Our target is a pimeloyl-ACP methyl ester carboxylesterase from Ekhidna, or possibly one domain of it. The site is a patch of helices and adjoining loops, where hydrophobic side chains lie among charged and polar ones.

Here is the target: MRLVCLHGNSSSPAVFNDLRDVFEDVHTITFPGHGGDFSSNPESDYSLDELRAFAIRHIPQDEPFLLIGNSLGGHIAIEVTPQLKNCVGLVFFASPPLKRPLNIEEAFMPTDILGIFLEADYTQEVIENAMKEIAVNEKVWPLLLSDFKNTDPKFREILGKSILNGELMDEIKILEKLSVPAYVIHGKQDPTPNIDYIKKLKGINKIFQIDQCGHYASIEAPKKFNDIIKQIIQEVEND

And here is the starting binder, a nanobody of 113 residues: QVQLVESGGGLVQPGRSLRLSCAASGYSFPILIMAWYRQAPGKQRELVASIFSGGTTNYADSVKGRFTISRDNGKNTVYLQMNSLKPEDTAVYYCNVNVSDYWGQGTQVTVSS

In silico complex, binder last:
Amino acid sequence: MRLVCLHGNSSSPAVFNDLRDVFEDVHTITFPGHGGDFSSNPESDYSLDELRAFAIRHIPQDEPFLLIGNSLGGHIAIEVTPQLKNCVGLVFFASPPLKRPLNIEEAFMPTDILGIFLEADYTQEVIENAMKEIAVNEKVWPLLLSDFKNTDPKFREILGKSILNGELMDEIKILEKLSVPAYVIHGKQDPTPNIDYIKKLKGINKIFQIDQCGHYASIEAPKKFNDIIKQIIQEVEND
Amino acid sequence: QVQLVESGGGLVQPGRSLRLSCAASGYSFPILIMAWYRQAPGKQRELVASIFSGGTTNYADSVKGRFTISRDNGKNTVYLQMNSLKPEDTAVYYCNVNVSDYWGQGTQVTVSS
């Protein structure tokens, strides 16, 4: 089974490194402005409309694949899945599906961390404390800090503007009409998604929860995460 | 109970200024984003300006350089200073908190000779 992976805001493909150690056919997409890319044009390349188009252009669709998205990558994954050829299933984590009209307070838990990912500038100490709150497993904190620093700060600023301009699609309506199964993986200690909200949604085939795990389940709890992906592959292949 | 109260609108001549304010009350969720939207007759509501709790601001191109958004976190109040007003700024202005479904009555701004 081919796996195609989309990283989150101010993150990188490195959050899927432990997935690559187990699965042979893993493709990752690096979004504009990430991984040290400061040569992109922020006003044209960082909009949500362009991020969806970028994903559609760069996802290898020549063979059957499972689409896996983390956080922002999960939102983009939901929104583009109806346009993808050969997608056999959708997996997202740390990505509470959003409706129109948008309501942040419905989909997310009360936390200040969300703001840090939508603004350009913060002190090193504020960023460090945010990474320690959002991810339980301390071994991943150096990677999260490095990825945040290697992201163009204008990406976060433009993302915030895109959300306020209503550029997110109605992900709940999309999920209700998907022709492929959708799966959620939830770190129980992730301070951002409202799991009770997610449990009420239609169009989600199964929700997996991982204890001692935060926002980045793929690297915080790699054995459990990878076992869940194996189970999902079996379920989509037996359908 | 969540409430949003806009004020400061009025009738002004082109080139003049107005200052809008909006007080938010009844929130238990952190107020991460405060924004001003406007709706002219027969048009959809559009974003005018936004300000995040850390002070990052965004503006619609049509108001950039003329309007200034600010907030007082201690009072949960957002302001819009509108300078060099034009007839095309005529609209009902609404504030919004955290990109929510909650809307107040708005405040009418009319720019006319």
């Amino acid at each position: 089974m081919r796996l195609v992976c989309l990283h989150g805001n101010s993150s990188s493909p490195a959050v899927f490194n432990d997935l690559r150690d187990v699965f042979e056919d893993v493709h990752t997409i690096t979004f504009p402005g990430h991984g040290g890319d400061f040569s992109s044009n922020p006003e044209s390349d960082y909009s949500l409309d362009e991020l969806r188009a970028f994903a559609i252009r760069h996802i290898p669709q020549d063979e059957p694949f499972l689409l896996i998205g983390n956080s922002l990558g999960g939102h983009i994954a939901i929104e583009v899945t109806p346009q993808l050829k050969n997608c056999v299933g959708l997996v997202f984590f740390a990505s509470p599906p959003l409706k129109r009209p948008l309501n942040i307070e419905e989909a997310f838990m009360p936390t200040d961390i969300l703001g840090i990912f939508l603004e350009a500038d913060y002190t090193q100490e504020v960023i460090e404390n945010a990474m320690k709150e959002i991810a339980v497993n301390e071994k991943v904190w150096p990677l999260l800090l490095s990825d945040f620093k290697n992201t163009d700060p204008k990406f976060r600023e433009i993302l915030g503007k895109s959300i306020l301009n209503g550029e997110l699609m109605d992900e709940i309506k999309i999920l209700e009409k998907l022709s492929v199964p959708a799966y959620v993986i939830h770190g129980k200690q992730d301070p951002t998604p409202n799991i009770d909200y997610i449990k009420k949604l239609k169009g989600i085939n199964k929700i997996f929860q991982i204890d001692q795990c935060g926002h980045y389940a793929s690297i915080e709890a790699p054995k459990k995460f990878n076992d869940i992906i194996k189970q999902i592959i079996q379920e989509v292949e037996n359908d | 109970q969540v409430q949003l109260v806009e004020s400061g609108g009025g009738l002004v001549q082109p080139g003049r200024s107005l200052r809008l304010s909006c007080a938010a009350s009844g929130y238990s969720f952190p107020i991460l984003i405060m924004a001003w939207y406007r709706q002219a007759p027969g048009k959809q509501r559009e974003l005018v300006a936004s300000i995040f709790s850390g002070g990052t601001t965004n503006y619609a191109d049509s108001v950039k350089g003329r309007f200034t958004i600010s907030r007082d976190n201690g009072k949960n109040t957002v302001y819009l200073q509108m300078n060099s007003l034009k007839p095309e700024d005529t609209a009902v202005y609404y504030c919004n908190v955290n990109v929510s479904d909650y809307w107040g009555q708005g405040t009418q701004v009319t720019v006319s000779s």

Numbering runs sequentially along each chain, without an antibody scheme. Every structure and every effect on binding comes from computation rather than experiment. Mutations are always in the binder, and each candidate is made from, and compared with, the best design so far, which we call the parent.

We begin with Ser28Thr and Gly54Ala. Ser28, in CDR1, has no lasting contact, while Gly54, in CDR2, hydrogen-bonds through its backbone to the target's Glu119. After these mutations, the binder is predicted to bind as before. Thr28 stays out of contact, and Ala54 keeps the bond and meets the target's Tyr122, apparently too small an addition to matter.

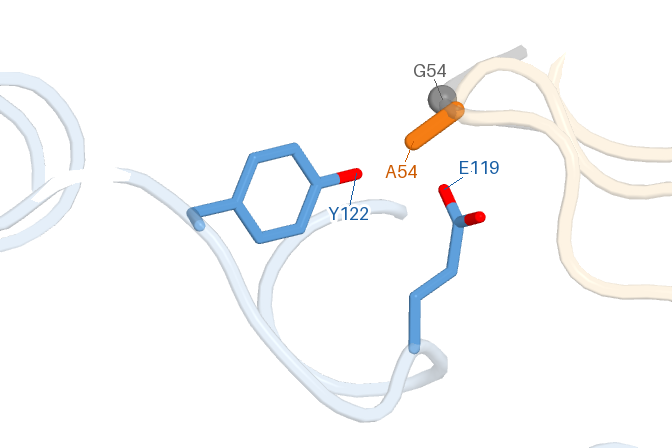
Gly54Ala beside the target's Glu119 and Tyr122, with the old side chain gray, the new one orange and target residues blue. Dashes in these pictures mark polar contacts in a single prediction; the discussion ignores those that don't recur across predictions.

Next, Gly54Gln alone puts a longer side chain on that same bonded backbone. The prediction is no change from the parent. Gln54 keeps the bond and rests against the target's Glu119 and Tyr122. The backbone seems to do the main work here, and all three residues supply it.

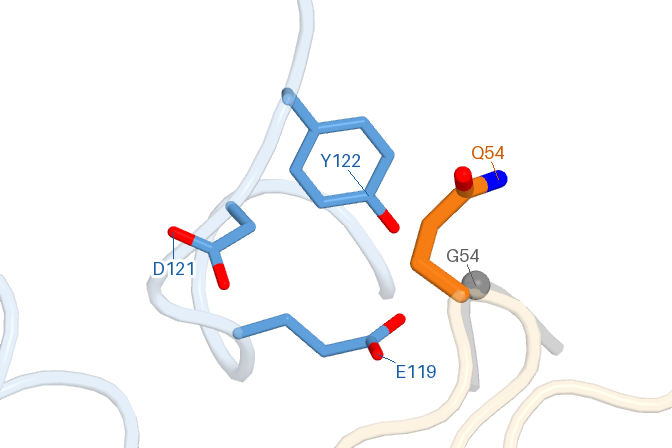
Gly54Gln with the target's Glu119, Asp121 and Tyr122.

Now we combine Gly54Ala with Val99Leu and Asp101Glu in CDR3. The binder's Val99 touches the target's Leu102, Ile104 and Leu164, and its Asp101 forms a salt bridge with the target's Lys99. This variant is expected to bind as strongly as the parent. The new residues keep those partners, as conservative changes might, though the framework's Tyr37 loses its hydrogen bond to the target's Leu164 backbone.

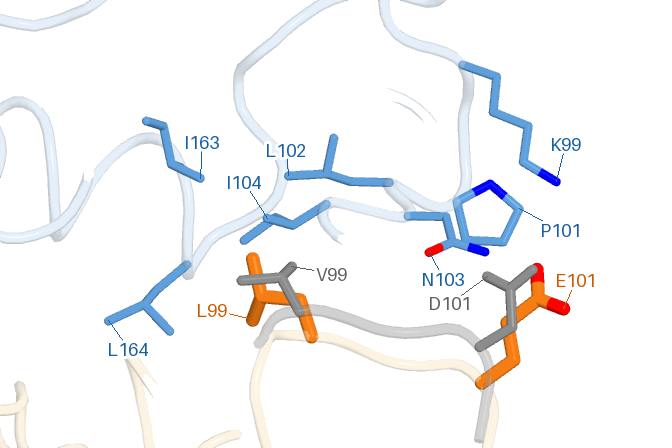
Val99Leu and Asp101Glu near the target's Lys99, Pro101, Leu102, Ile104 and Leu164.

Consider Asn58Tyr, at a CDR2 position that only grazes the target's Glu157 and Lys161. Predicted binding is on par with the parent's. The ring lies against Lys161, perhaps too peripheral a contact to help.

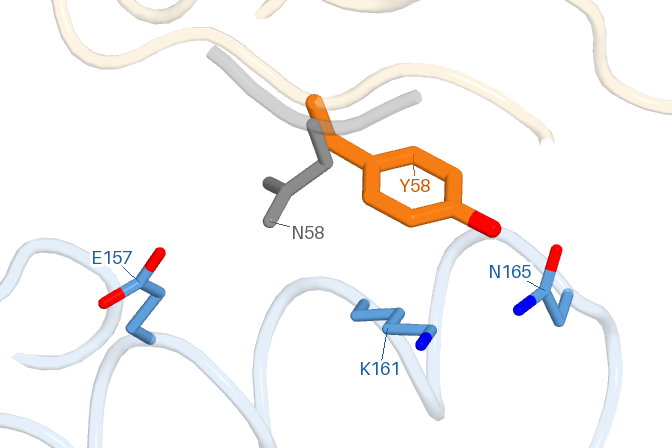
Asn58Tyr with the target's Glu157, Lys161 and Asn165.

The next candidate carries Pro30Asn, Ile33Met and Phe52Leu. In CDR1, Pro30 sits against the target's Pro110, Thr111 and Asp112, and Ile33 against its Leu164. In CDR2, Phe52 covers the target's Leu118, Glu119, Gly160 and Leu164. After these mutations, the binder is predicted to bind more loosely. Asn30 hydrogen-bonds to Asp112 but gives up the proline's other partners, Met33 keeps Leu164, and Leu52 retains only Leu118 and Glu119. The binder's Phe29 also leaves the target's Phe108 and Met109. Lost hydrophobic packing may be the cost, but we cannot blame any one mutation.

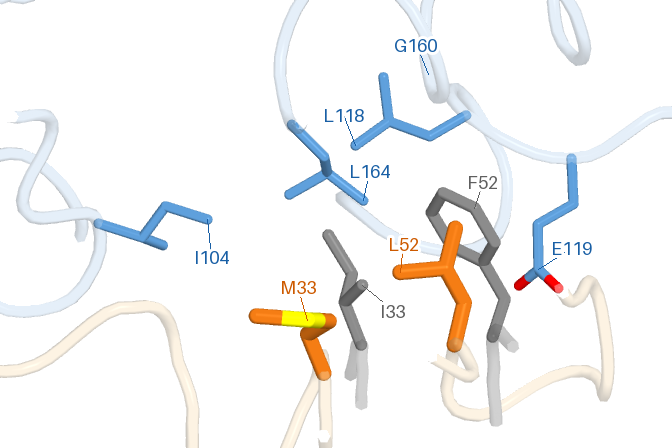
Phe52Leu and Ile33Met among the target's Ile104, Leu118, Glu119, Gly160 and Leu164.

Ser53Phe replaces a CDR2 serine that hardly reaches the target's Glu119. We expect no change from the parent. The phenylalanine hardly reaches it either, so the added bulk probably goes unused.

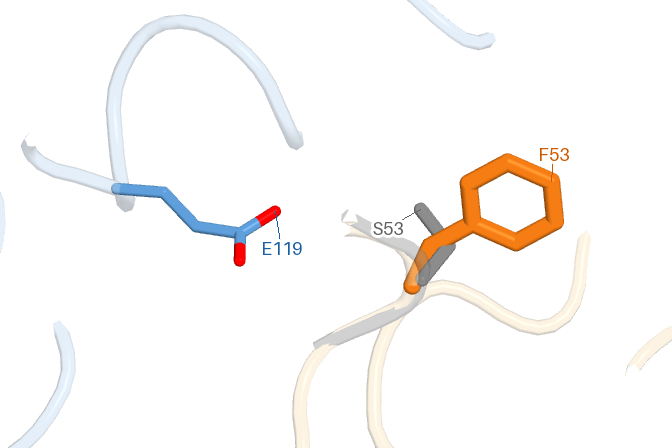
Ser53Phe beside the target's Glu119.

Pro30Leu takes us back to the proline lying along target residues 110 to 112. This variant is predicted to bind as strongly as the parent. Leu30 touches only Asp112, while the binder's Leu32 picks up the target's Ile104 and other contacts shift. The proline's wider footprint appears dispensable here.

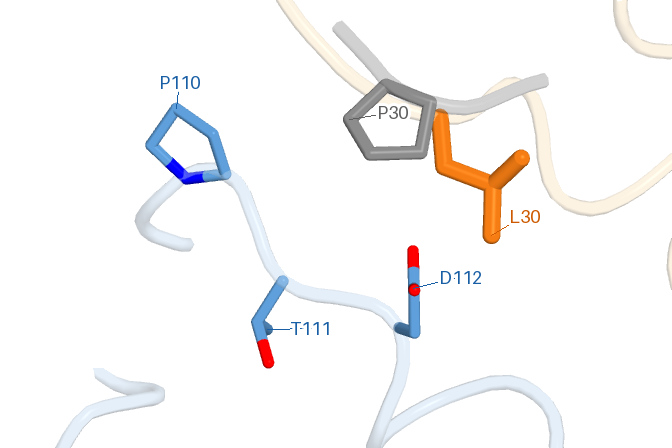
Pro30Leu with the target's Pro110, Thr111 and Asp112.

Then come Leu32Phe, Tyr59Asn and Asp101Glu. Leu32 touches the target's Leu114, Tyr59 skims its Lys161, and Asp101 pairs with its Lys99. Computed binding is level with the parent's. Phe32 extends to the target's Gly115 and Leu118, Asn59 has no lasting contact, and Glu101 adds a hydrogen bond to the target's Asn103. However, the binder's Gly55 and Thr56 lose their backbone bonds to Glu119, so gains and losses may cancel.

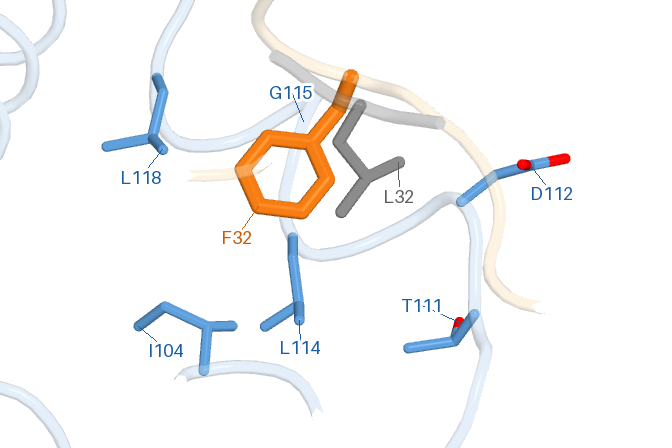
Leu32Phe near the target's Leu114, Gly115 and Leu118.

Now take Pro30Val, Ile33Leu and Phe52Tyr, changing the proline on the target's 110 to 112 loop and two residues that touch its Leu164. After these mutations, the binder is expected to bind far more loosely. No reliable pose emerges, so contacts cannot explain the result. A tyrosine hydroxyl might be awkward to bury at 52, but that is conjecture.

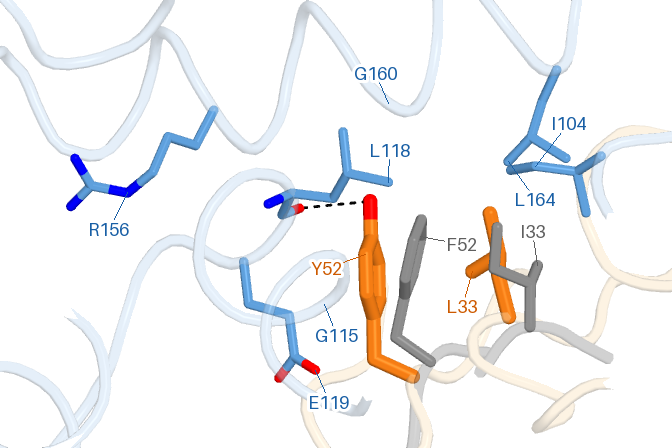
Phe52Tyr and Ile33Leu with the target's Ile104, Leu118, Glu119, Gly160 and Leu164.

Ser53Asp and Asn58Lys add charges to CDR2, where the serine grazes the target's Glu119 and the asparagine its Glu157 and Lys161. The prediction is a large step down from the parent, again without a trustworthy pose. Repulsion is plausible, with Asp53 near Glu119 and Lys58 near Lys161, particularly since uncharged rings are tolerated at both positions.

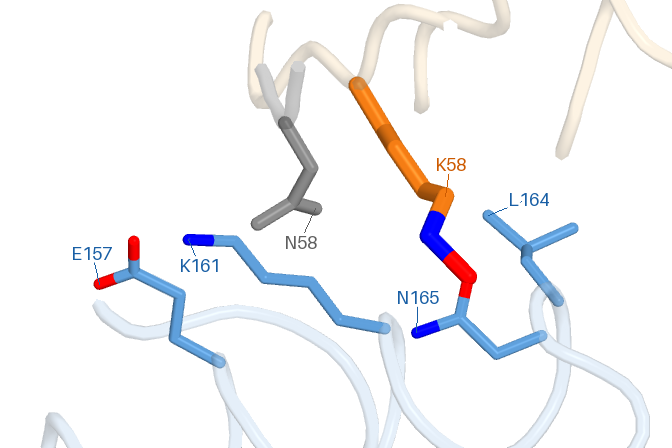
Asn58Lys near the target's Glu157, Lys161, Leu164 and Asn165.

Our next candidate combines Phe52Leu, Ser53Phe and Val99Leu. Phe52 spans the target's Leu118, Glu119, Gly160 and Leu164, Ser53 is scarcely engaged, and Val99 meets its Leu102, Ile104 and Leu164. This variant is predicted to bind more strongly, and it becomes the parent. Leu52 lets go of Leu118, Phe53 remains marginal, and Leu99 keeps only Leu102. Elsewhere, the binder's Ile33, Ser50 and Thr56 gain the target's Ile104, Leu164 and Lys161, respectively. Each mutation has appeared before without a predicted gain, so together they may let the binder settle differently.

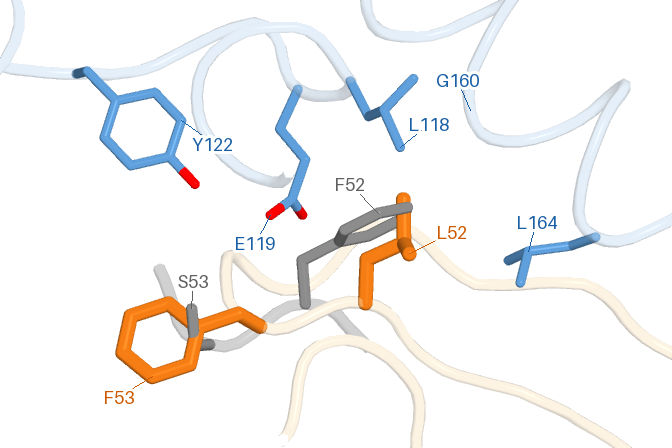
Phe52Leu and Ser53Phe with the target's Leu118, Glu119, Tyr122, Gly160 and Leu164.

To this parent we add Gly54Gln and Ser100Thr. Gly54 has its backbone bond to the target's Glu119, and Ser100, in CDR3, just brushes its Asn103 and Glu105. Predicted binding is stronger than the parent's, and both mutations carry forward. Gln54 again lies against Glu119 and Tyr122, the binder's Phe53 gains a backbone bond to Glu119, and Thr100 sits against Asn103 and Glu105. Gly54Gln alone made no difference earlier, so the threonine's extra methyl or the new setting may matter.

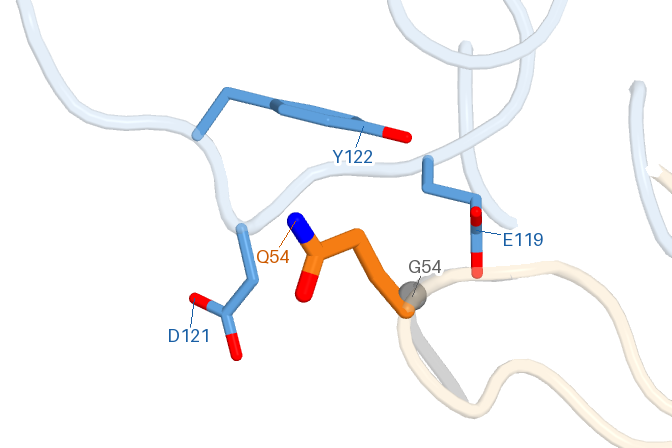
Gly54Gln beside the target's Glu119, Asp121 and Tyr122.

Next are Leu52Phe, Gln54Ala and Thr100Ser. Leu52 touches the target's Glu119, Gly160 and Leu164, Gln54 its Glu119 and Tyr122, and Thr100 its Asn103 and Glu105. After these mutations, the binder is predicted to bind more loosely. Phe52 recovers Leu118, but Ala54 loses side-chain contact with Glu119, Ser100 only skims Asn103, and the binder's Ile33 leaves Ile104. This seems to undo part of the fit just gained.

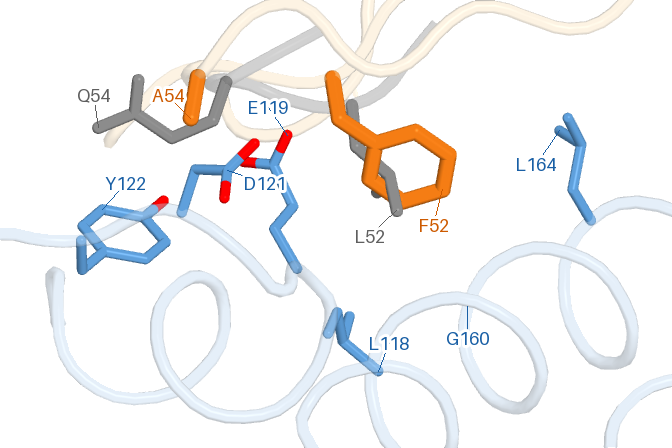
Leu52Phe and Gln54Ala near the target's Leu118, Glu119, Tyr122 and Leu164.

Now we try Phe29Gln, Thr100Glu and Asp101Glu. In CDR1, Phe29 nestles among the target's Ile104, Glu105, Phe108, Met109 and Pro110. Thr100 rests on its Asn103 and Glu105, while Asp101 now only grazes Asn103. We expect a step down from the parent. Gln29 keeps just Pro110, Glu100 brings negative charge close to Glu105, and Glu101 stays marginal. Lost aromatic packing and charge repulsion could both contribute.

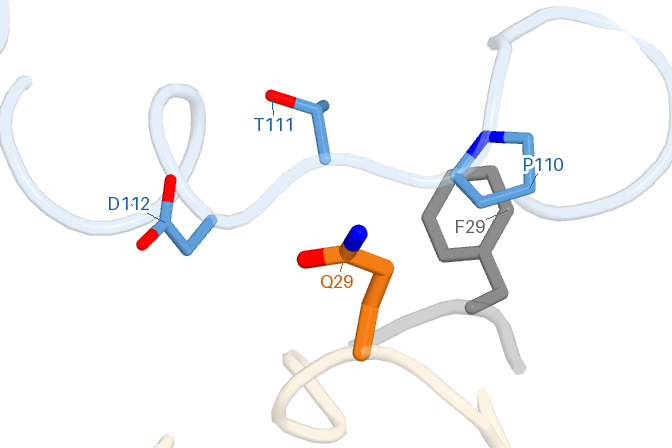
Phe29Gln, with the old binder laid onto the new pose, beside the target's Pro110, Thr111 and Asp112.

Ile31Pro changes a CDR1 residue that has no lasting contact with the target. This variant is expected to bind more strongly, and it takes over as parent. The proline makes no lasting contact either, so contacts offer no explanation. Proline restricts the backbone, and next to Pro30 it may hold the loop in a shape that suits the site.

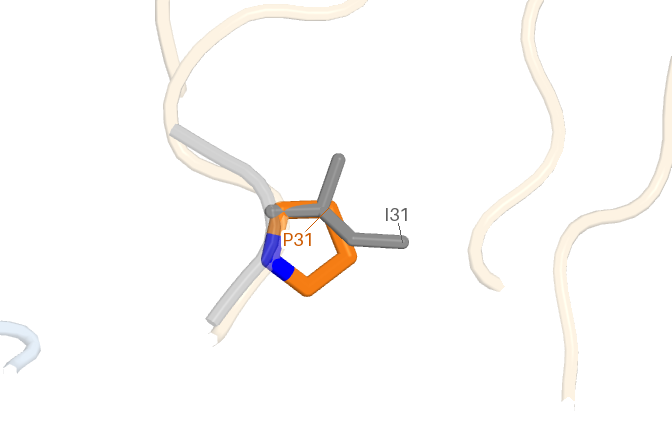
Ile31Pro, with no target residue close enough to be drawn.

Consider Ile33Leu with Asn58Tyr. Ile33 touches the target's Ile104 and Leu164, and Asn58 now lies against its Leu164 and Asn165, hydrogen-bonding to the Leu164 backbone. Computed binding is on par with the parent's, so the parent stays. Both new residues keep their neighbors, though Tyr58 lacks the hydrogen bond, and the binder's Phe29 slides toward the target's Thr111 and Asp112. These look like roughly even trades.

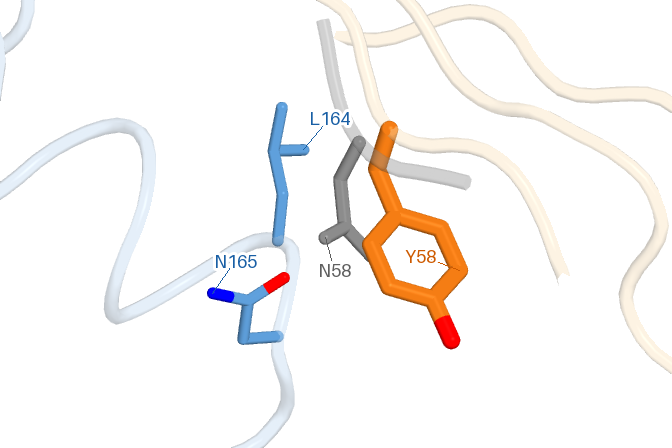
Asn58Tyr with the target's Leu164 and Asn165.

The best design therefore carries Ile31Pro, Phe52Leu, Ser53Phe, Gly54Gln, Val99Leu and Ser100Thr. Its interface is modelled with confidence, and it is predicted to bind far better than the starting nanobody.

Here is its sequence: QVQLVESGGGLVQPGRSLRLSCAASGYSFPPLIMAWYRQAPGKQRELVASILFQGTTNYADSVKGRFTISRDNGKNTVYLQMNSLKPEDTAVYYCNVNLTDYWGQGTQVTVSS

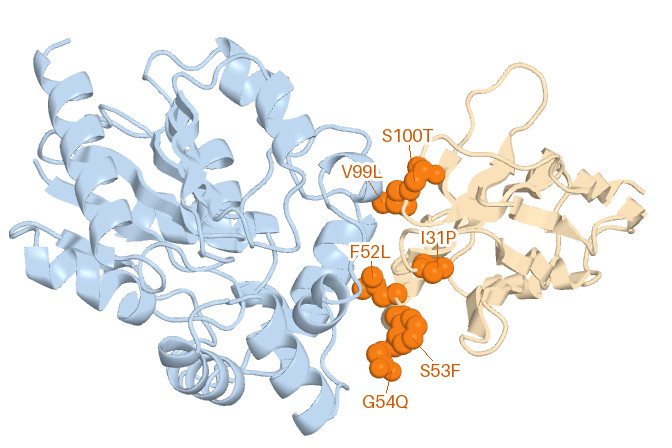
The whole final complex, with the target pale blue, the binder pale orange and side chains that differ from the start as orange spheres.

So what does this target want? The predictions favor a CDR2 whose backbone, from 53 to 56, hydrogen-bonds to the target's Glu119, helped by the Thr56 side chain. They favor hydrophobic cover for the target's Leu102, Ile104, Leu118 and Leu164, supplied by the binder's Ile33, Leu52 and Leu99. In CDR1, they favor aromatic Phe29 against the target's Phe108, Met109 and Pro110, with proline at 31, the only mutation predicted to help on its own. Near the target's Glu105, they favor the neutral, polar Asn98 and Thr100. Phe53 and Gln54 belong to favored combinations, although neither is predicted to help alone, and binder position 58 accepts asparagine or tyrosine.

The warnings all come from combined mutations, so they are less certain. The predictions argue against a polar replacement for Phe29, tyrosine at 52, acids at 53 or 100 beside the target's glutamates, and lysine at 58 near its Lys161.